Substitutions in a minibinder against an SMI1/KNR4 family protein

The target was an SMI1/KNR4 family protein from Acinetobacter pittii.

Target sequence: MNNGISPDRFDDIDLQLPTEFKEFLLVSNGADLFKDEEYGQWGARIFSIDELQSSNKYYRELRPKDFTKGDLIIGEFYGDSDLLLLRCDPESKDYGVVLIALPFDNRSDWYCSVNFEYFITDYVNSEGDKFWEMRTKK

Starting binder sequence: SSRTYLMRYRHKESGKPVRLRSRVTEKADFLEVDYIYRNILKTLRFPPDATPEEIADRIGALHGLADATVERVN

In silico complex, binder last:
Amino acid sequence: MNNGISPDRFDDIDLQLPTEFKEFLLVSNGADLFKDEEYGQWGARIFSIDELQSSNKYYRELRPKDFTKGDLIIGEFYGDSDLLLLRCDPESKDYGVVLIALPFDNRSDWYCSVNFEYFITDYVNSEGDKFWEMRTKK
Amino acid sequence: SSRTYLMRYRHKESGKPVRLRSRVTEKADFLEVDYIYRNILKTLRFPPDATPEEIADRIGALHGLADATVERVN
Repeated sequence: MNNGISPDRFDDIDLQLPTEFKEFLLVSNGADLFKDEEYGQWGARIFSIDELQSSNKYYRELRPKDFTKGDLIIGEFYGDSDLLLLRCDPESKDYGVVLIALPFDNRSDWYCSVNFEYFITDYVNSEGDKFWEMRTKK
Repeated sequence: SSRTYLMRYRHKESGKPVRLRSRVTEKADFLEVDYIYRNILKTLRFPPDATPEEIADRIGALHGLADATVERVN
């Protein structure tokens, strides 16, 4: 866990951040969650405030058709190229929803969670397992 | 058509958990299997009658992984 940011740092972000994510950054400026240092195929990284701008530029250039204006990429899952997204359009019905972006699937197949607080709570309780994938349909 | 599987393992040396998601696509004469491991896209071909368990075991053998479990997620 990193030290939290100063609240004035939110002025650097051109999107309206949902409250739950702002509260997280005030407590911890990014985090590594359940990172496997040996094999790199477990856990996730939540971006620090400084990483948000550069990471979003990088991923939007890499995958230019995958993201919409209101998307903020807030983290990545180690080893499999899944991304953690936060819906930051206050005019959208899905404001504050977390998305799990898959590298090779259509957006309609991506997973979602209610908001950042629910995502973090469930992820911590699952010890870094992808709890959304274990909700099997078949 | 394609099917997606969650494949879970233990690393043979450390016992640490490893997970990956594989996509199995039926081609005319083979199954094409795509997954990402350590940020690299891997593509394998299997006989058209290969089972998901056989596919998971082969992937595990390539990467030093054991104790495969397989669950279809679509």

All structures here were modeled, so every effect on binding is a prediction rather than a measurement.

The first round changed the binder's histidine 11 to glutamine, arginine 21 to tryptophan and arginine 72 to phenylalanine. This was predicted to be strongly deleterious. His11 had hydrogen-bonded to the target's Tyr39, and Arg21, on the second strand, had formed salt bridges with the target's Asp82 and Glu133. Tryptophan cannot replace that charge, although the variant gave no reliable complex to inspect.

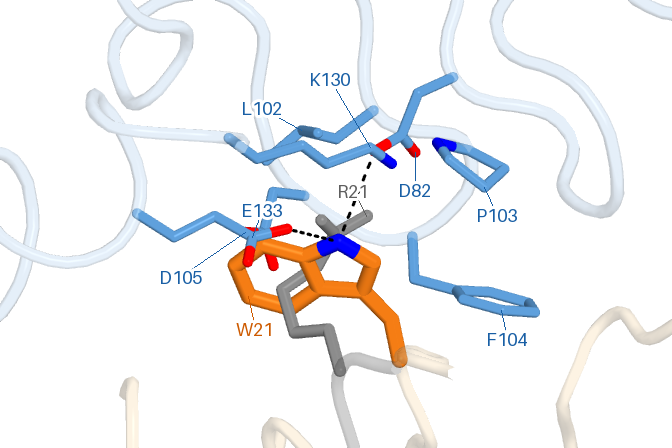
Arginine 21 to tryptophan near target Asp82 and Glu133, with the old side chain gray, the new one orange and target residues blue. The close-ups each come from a single predicted structure, whose polar contacts are dashed; some don't hold up in repeat predictions, and the text doesn't count them.

Round two tried histidine 11 to tryptophan, serine 14 to valine and asparagine 39 to tyrosine, which together were expected to reduce affinity. The first two positions had hydrogen-bonded to the target's Tyr39, while the binder's Asn39 lay in a loop against target Gly79. Larger side chains may have crowded these sites, but their placement was uncertain.

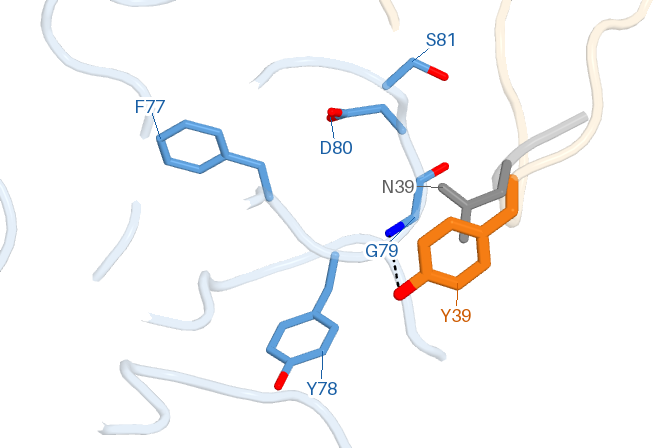
Asparagine 39 to tyrosine beside target Gly79, Asp80 and Ser81.

Next came lysine 16 to serine, arginine 21 to isoleucine and arginine 72 to tyrosine, a set expected to reduce affinity sharply. No dependable binding mode emerged. Lys16 had paired with the target's Asp36 and Glu38, so two positive charges facing acidic residues disappeared at once.

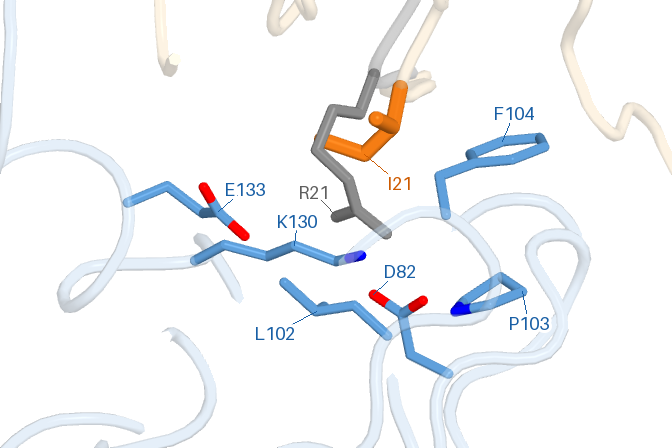
Arginine 21 to isoleucine near target Asp82, Leu102 and Glu133.

In round four, arginine 8 to leucine, isoleucine 36 to methionine and arginine 72 to methionine were predicted to be neutral, and were not kept. Position 8 lost its salt bridge to target Asp129, while Met36 still rested on target Asp80 and Phe104. Either that bridge mattered little or gains elsewhere offset it.

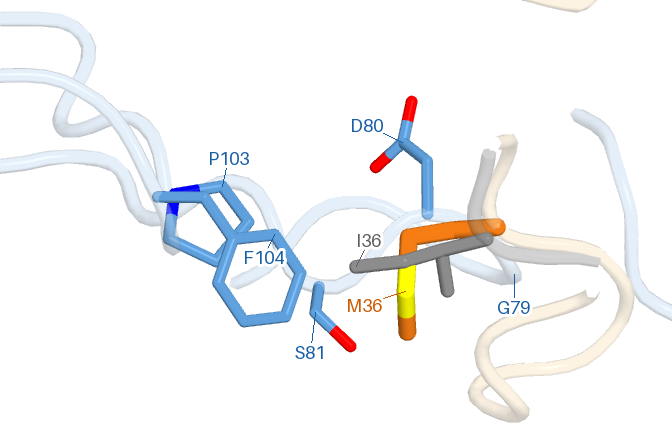
Isoleucine 36 to methionine against target Asp80, Pro103 and Phe104.

Round five combined proline 17 to glutamine, tyrosine 37 to phenylalanine and arginine 45 to aspartate. The prediction was strongly deleterious, with no trustworthy complex. Pro17 had lain against the target's Trp42 and Tyr37 against its Gln41, while Arg45 had no stable partner. These modest contacts did not explain the size of the loss.

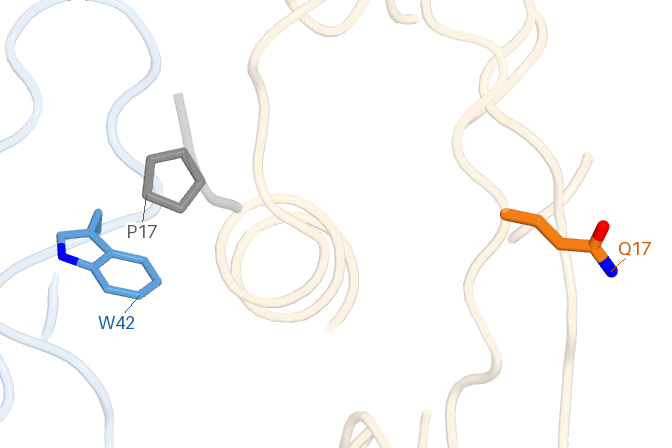
Proline 17 to glutamine beside target Trp42, overlaid on the earlier design's pose.

Round six took glutamate 13 to lysine, lysine 16 to glycine and asparagine 39 to aspartate. This was expected to enhance affinity, and all three were carried forward in the best design so far. Asp39 kept the backbone hydrogen bond to target Gly79 and added bonds to both the backbone and side chain of target Ser81, as suits a small carboxylate. That plausibly helped, though no substitution was tested alone. Lys13 made no lasting contact, and Gly16 gave up the salt bridges to target Asp36 and Glu38.

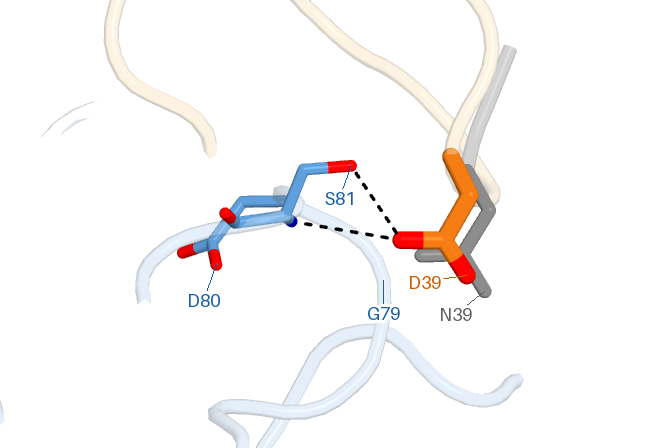
Asparagine 39 to aspartate beside target Gly79, Asp80 and Ser81.

On that background, round seven changed glycine 16 to lysine, proline 17 to arginine and valine 18 to isoleucine. The combination was predicted to be deleterious. Arg17 reached the target's Glu127, and Ile18 touched its Tyr39 and Gln41, but Lys16 did not recover its salt bridges. Meanwhile the binder's Arg19 lost a backbone bond to target Gln41 and a salt bridge to target Asp129, which may have outweighed the gains.

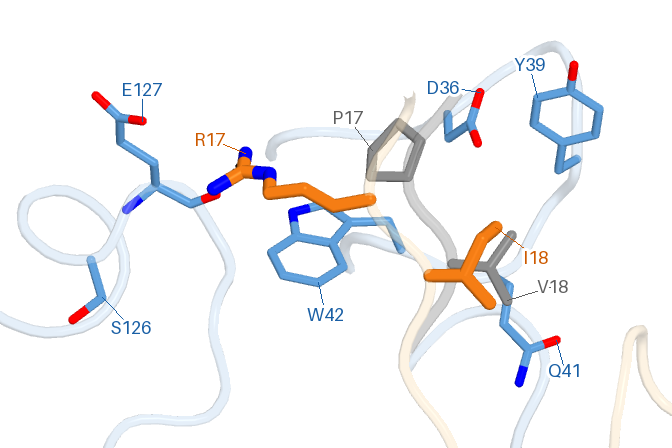
Proline 17 to arginine and valine 18 to isoleucine near target Gln41, Trp42 and Glu127.

Round eight introduced glycine 16 to arginine, arginine 19 to tyrosine and tyrosine 37 to lysine, and affinity was expected to fall steeply. Arg19 had bonded to the target's Gln41, lain against its Trp42 and paired with its Asp129. Tyrosine lacks the charge for that pairing, and the variant could not be placed with confidence.

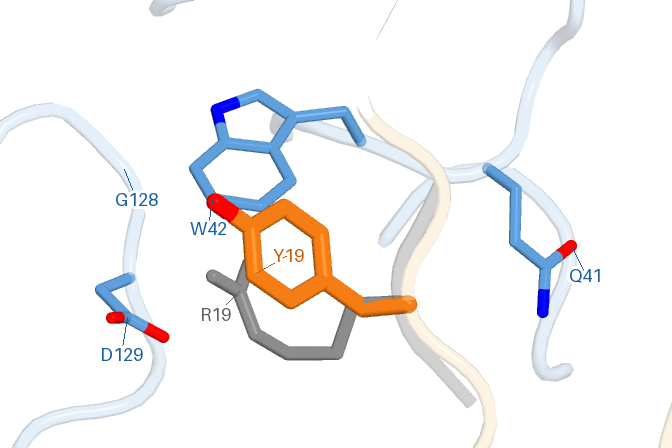
Arginine 19 to tyrosine near target Trp42 and Asp129, overlaid on the earlier design's pose.

Proline 17 to tyrosine, arginine 19 to leucine and tyrosine 37 to arginine followed in round nine, and were predicted to be highly deleterious. The binding mode was again unresolved. Leucine could in principle cover target Trp42, but offers nothing to target Asp129.

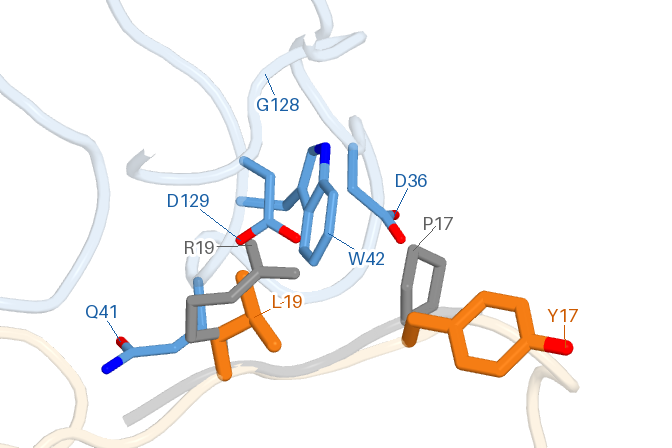
Arginine 19 to leucine and proline 17 to tyrosine near target Trp42 and Asp129, overlaid on the earlier design's pose.

In round ten, isoleucine 36 to tyrosine, arginine 38 to methionine and valine 73 to leucine were expected to reduce affinity. Tyr36 added contact with target Ser81, and Leu73 settled against target Glu133. However, Met38 lacked the arginine's hydrogen bond to the backbone of target Tyr39, and Arg19 lost a backbone bond to target Gln41. Extra packing apparently did not repay those losses.

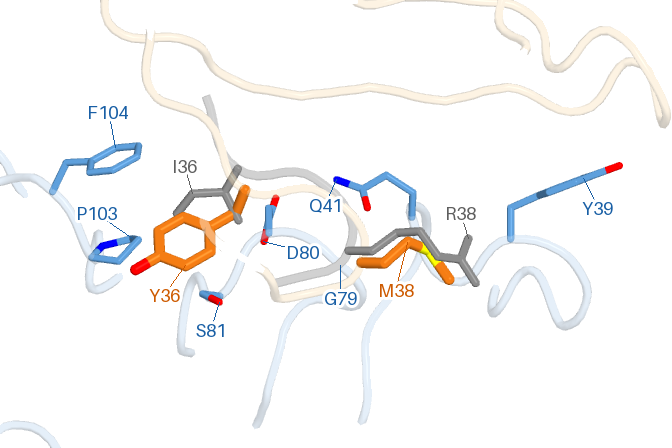
Isoleucine 36 to tyrosine and arginine 38 to methionine near target Tyr39, Gln41 and Phe104.

Round eleven changed valine 18 to asparagine, aspartate 39 to leucine and valine 73 to leucine, with a strongly deleterious predicted effect. Val18 had packed against target Gln41, and leucine cannot reproduce Asp39's side-chain bonding to target Ser81. Without a credible complex, either explanation remained tentative.

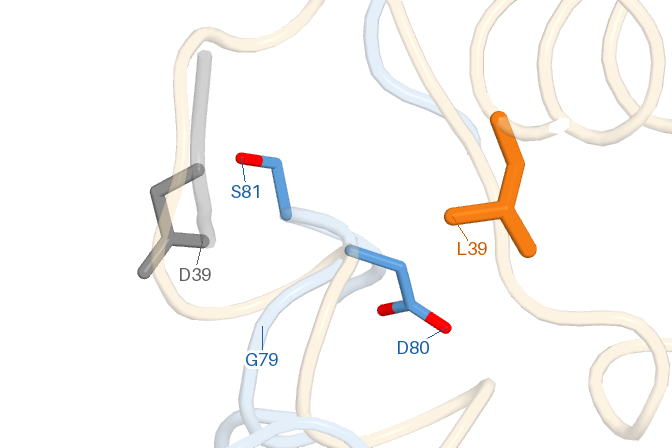
Aspartate 39 to leucine beside target Gly79 and Ser81, overlaid on the earlier design's pose.

Round twelve brought arginine 8 to asparagine, histidine 11 to leucine and arginine 23 to tyrosine. A large reduction in affinity was expected, and the binder found no clear position. The arginines had paired with the target's Asp129 and Asp105, and His11 had touched its Tyr39. Since round four had tolerated losing Arg8, suspicion fell more on the other two.

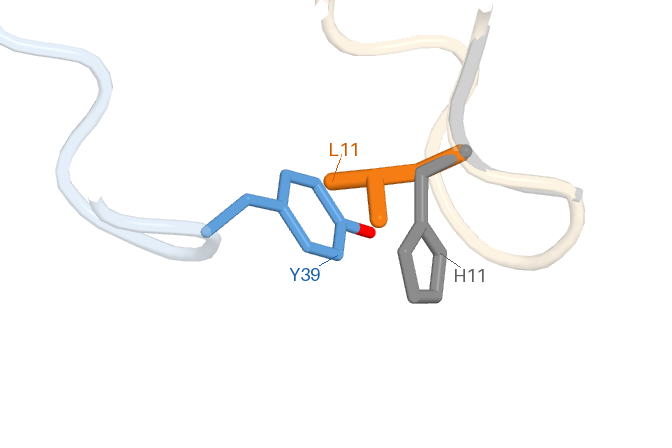
Histidine 11 to leucine beside target Tyr39, overlaid on the earlier design's pose.

In round thirteen, arginine 19 to glutamate, arginine 21 to methionine and tyrosine 37 to histidine were predicted to be severely deleterious. Although no reliable structure resulted, the chemistry suggested a cause: both arginines' salt bridges were forfeited, and a negative charge was put where the target presents Asp129.

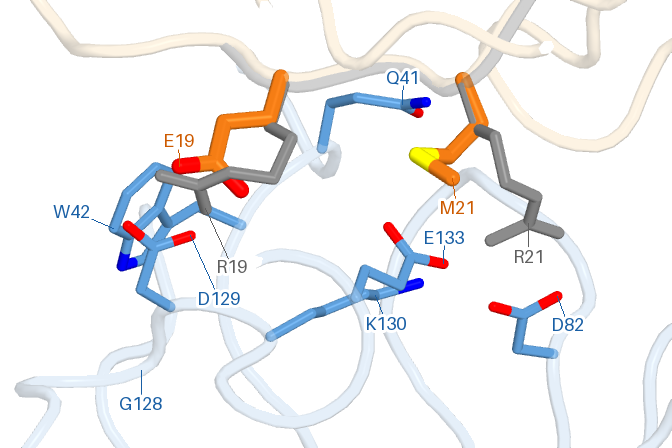
Arginine 19 to glutamate and arginine 21 to methionine near target Asp82, Asp129 and Glu133, overlaid on the earlier design's pose.

Round fourteen made serine 14 to alanine, proline 17 to arginine and valine 18 to isoleucine. These were expected to enhance affinity greatly, and the variant became the best design so far. Ala14 nestled against target Glu38 and Tyr39, and Ile18 against target Gly40 and Gln41. Arg17 kept the contact with target Trp42, formed a salt bridge with target Asp36 and hydrogen-bonded to the backbone of target Phe34. It also made a backbone bond to target Gln41, using an amide hydrogen that proline lacks.

Round seven had included the same Arg17 and Ile18, but there the arginine went to target Glu127. Their value therefore seemed to depend on having Ala14, Gly16 or both nearby.

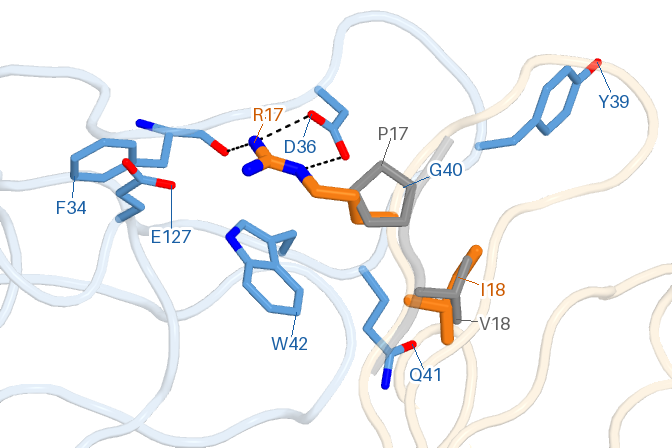
Proline 17 to arginine and valine 18 to isoleucine near target Phe34, Asp36, Gln41 and Trp42.

From that design, round fifteen changed alanine 14 to tyrosine, glycine 16 to valine and arginine 19 to tryptophan. Affinity was expected to drop markedly. Trp19 still touched target Trp42, but lacked the arginine's bonds to target Gln41 and its salt bridges to target Asp129 and, by now, Glu133. Arg17 also lost its bond to target Phe34, and Arg21 traded target Asp82 for Asp105. The added bulk seemed to disturb the whole polar network.

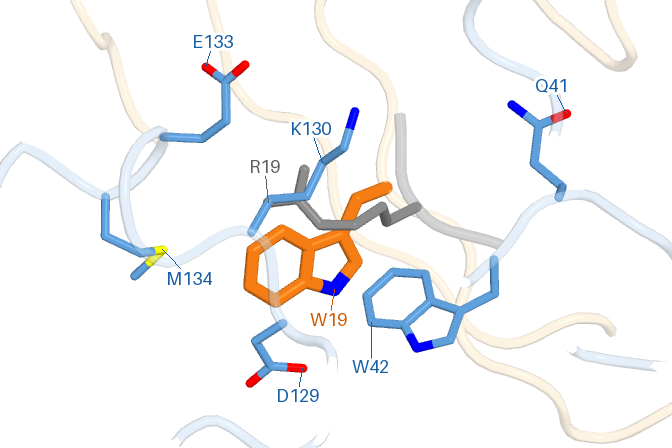
Arginine 19 to tryptophan among target Gln41, Trp42, Asp129 and Glu133.

Round sixteen tried arginine 19 to tryptophan, arginine 23 to glutamate and leucine 41 to lysine, and was predicted to be strongly deleterious. No convincing complex formed. Besides removing Arg19, it set an acid opposite target Asp105 and a charge where the binder's Leu41 had met the hydrophobic ring of target Phe104.

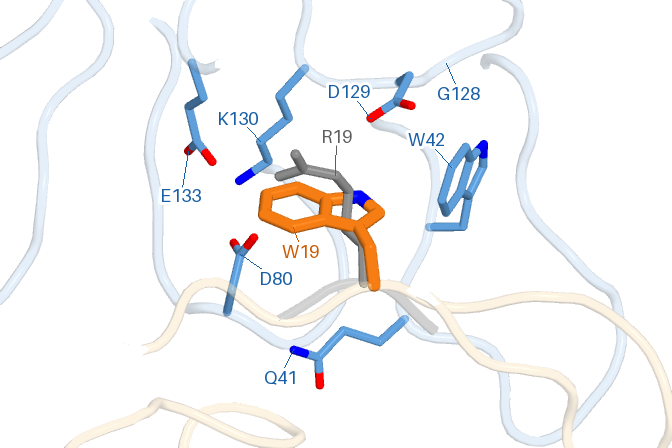
Arginine 19 to tryptophan near target Trp42 and Asp129, overlaid on the earlier design's pose.

In round seventeen, arginine 19 to lysine, arginine 23 to lysine and glutamate 71 to arginine were expected to reduce affinity substantially. The placement was unreliable, and Glu71 had only grazed target Met134. Both lysines preserved the charge, so arginine's flat guanidinium group, with its several hydrogen-bond donors, may also matter.

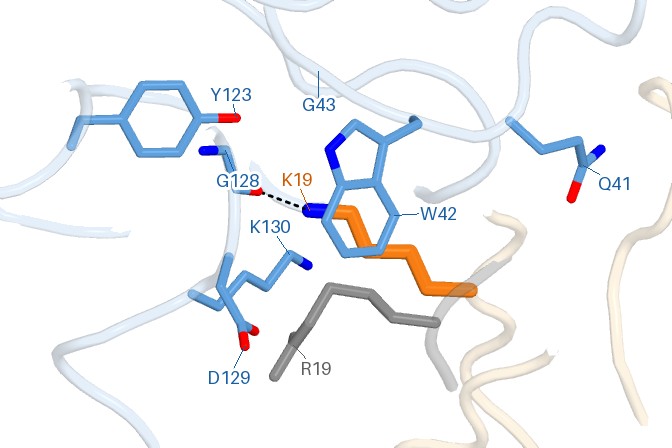
Arginine 19 to lysine near target Gln41, Trp42 and Asp129.

Round eighteen changed leucine 6 to phenylalanine, arginine 21 to leucine and aspartate 39 to lysine. This was predicted to be highly deleterious. The binder shifted, with Phe6 and Leu21 both meeting target Leu102. The salt bridges from position 21 to target Asp82 and Glu133 vanished, as did the bonds from position 39 to target Ser81, and the new hydrophobic contacts apparently could not compensate.

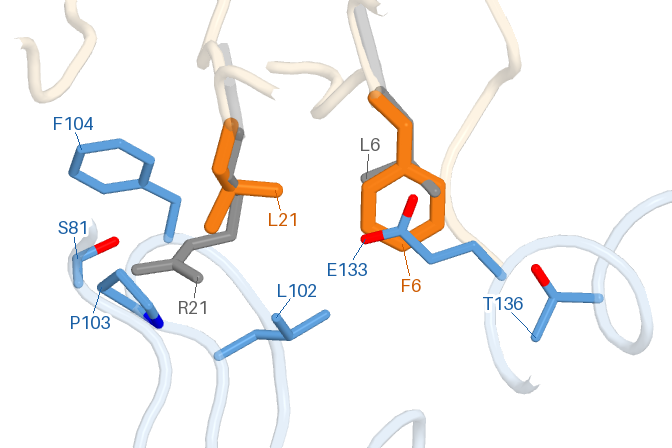
Arginine 21 to leucine and leucine 6 to phenylalanine near target Leu102, Phe104 and Glu133, with the old binder overlaid on the new pose.

The best design overall came from round fourteen. It carried Lys13, Ala14, Gly16, Arg17, Ile18 and Asp39, had a confidently modeled interface, and was expected to bind much more strongly than the starting binder.

Final binder sequence: SSRTYLMRYRHKKAGGRIRLRSRVTEKADFLEVDYIYRDILKTLRFPPDATPEEIADRIGALHGLADATVERVN

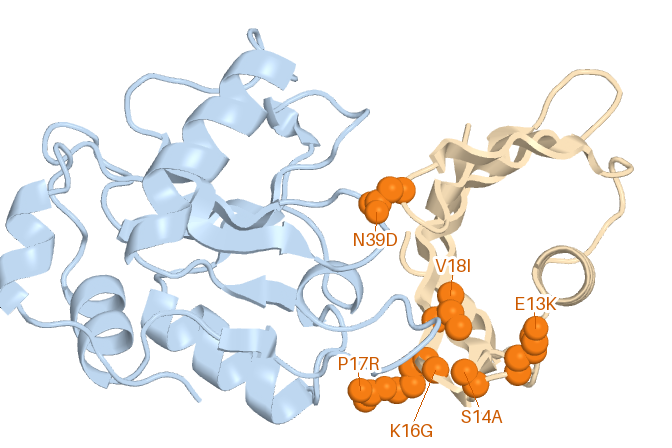
The whole final complex, with the target pale blue, the binder pale orange and side chains that differ from the start as orange spheres.

For this target, the predictions favored a binder strand that made backbone bonds to target Gln41 and offered arginines to an acidic surface: Arg17 to Asp36, Arg19 to Asp129 and Glu133, Arg21 to Asp82 and Glu133, and Arg23 to Asp105. They also favored small residues at binder positions 14 and 16 beside Ile18, an aspartate at 39 for target Ser81, and aliphatic side chains at 36 and 41 against target Phe104, with His11 and Arg38 retained.

The predictions argued against bulk at binder positions 14 and 16, large or positive side chains at 39, and above all replacing Arg19, Arg21 or Arg23, even with lysine at 19 and 23. Because substitutions always came in threes, these preferences were inferred from recurring patterns rather than from isolated tests.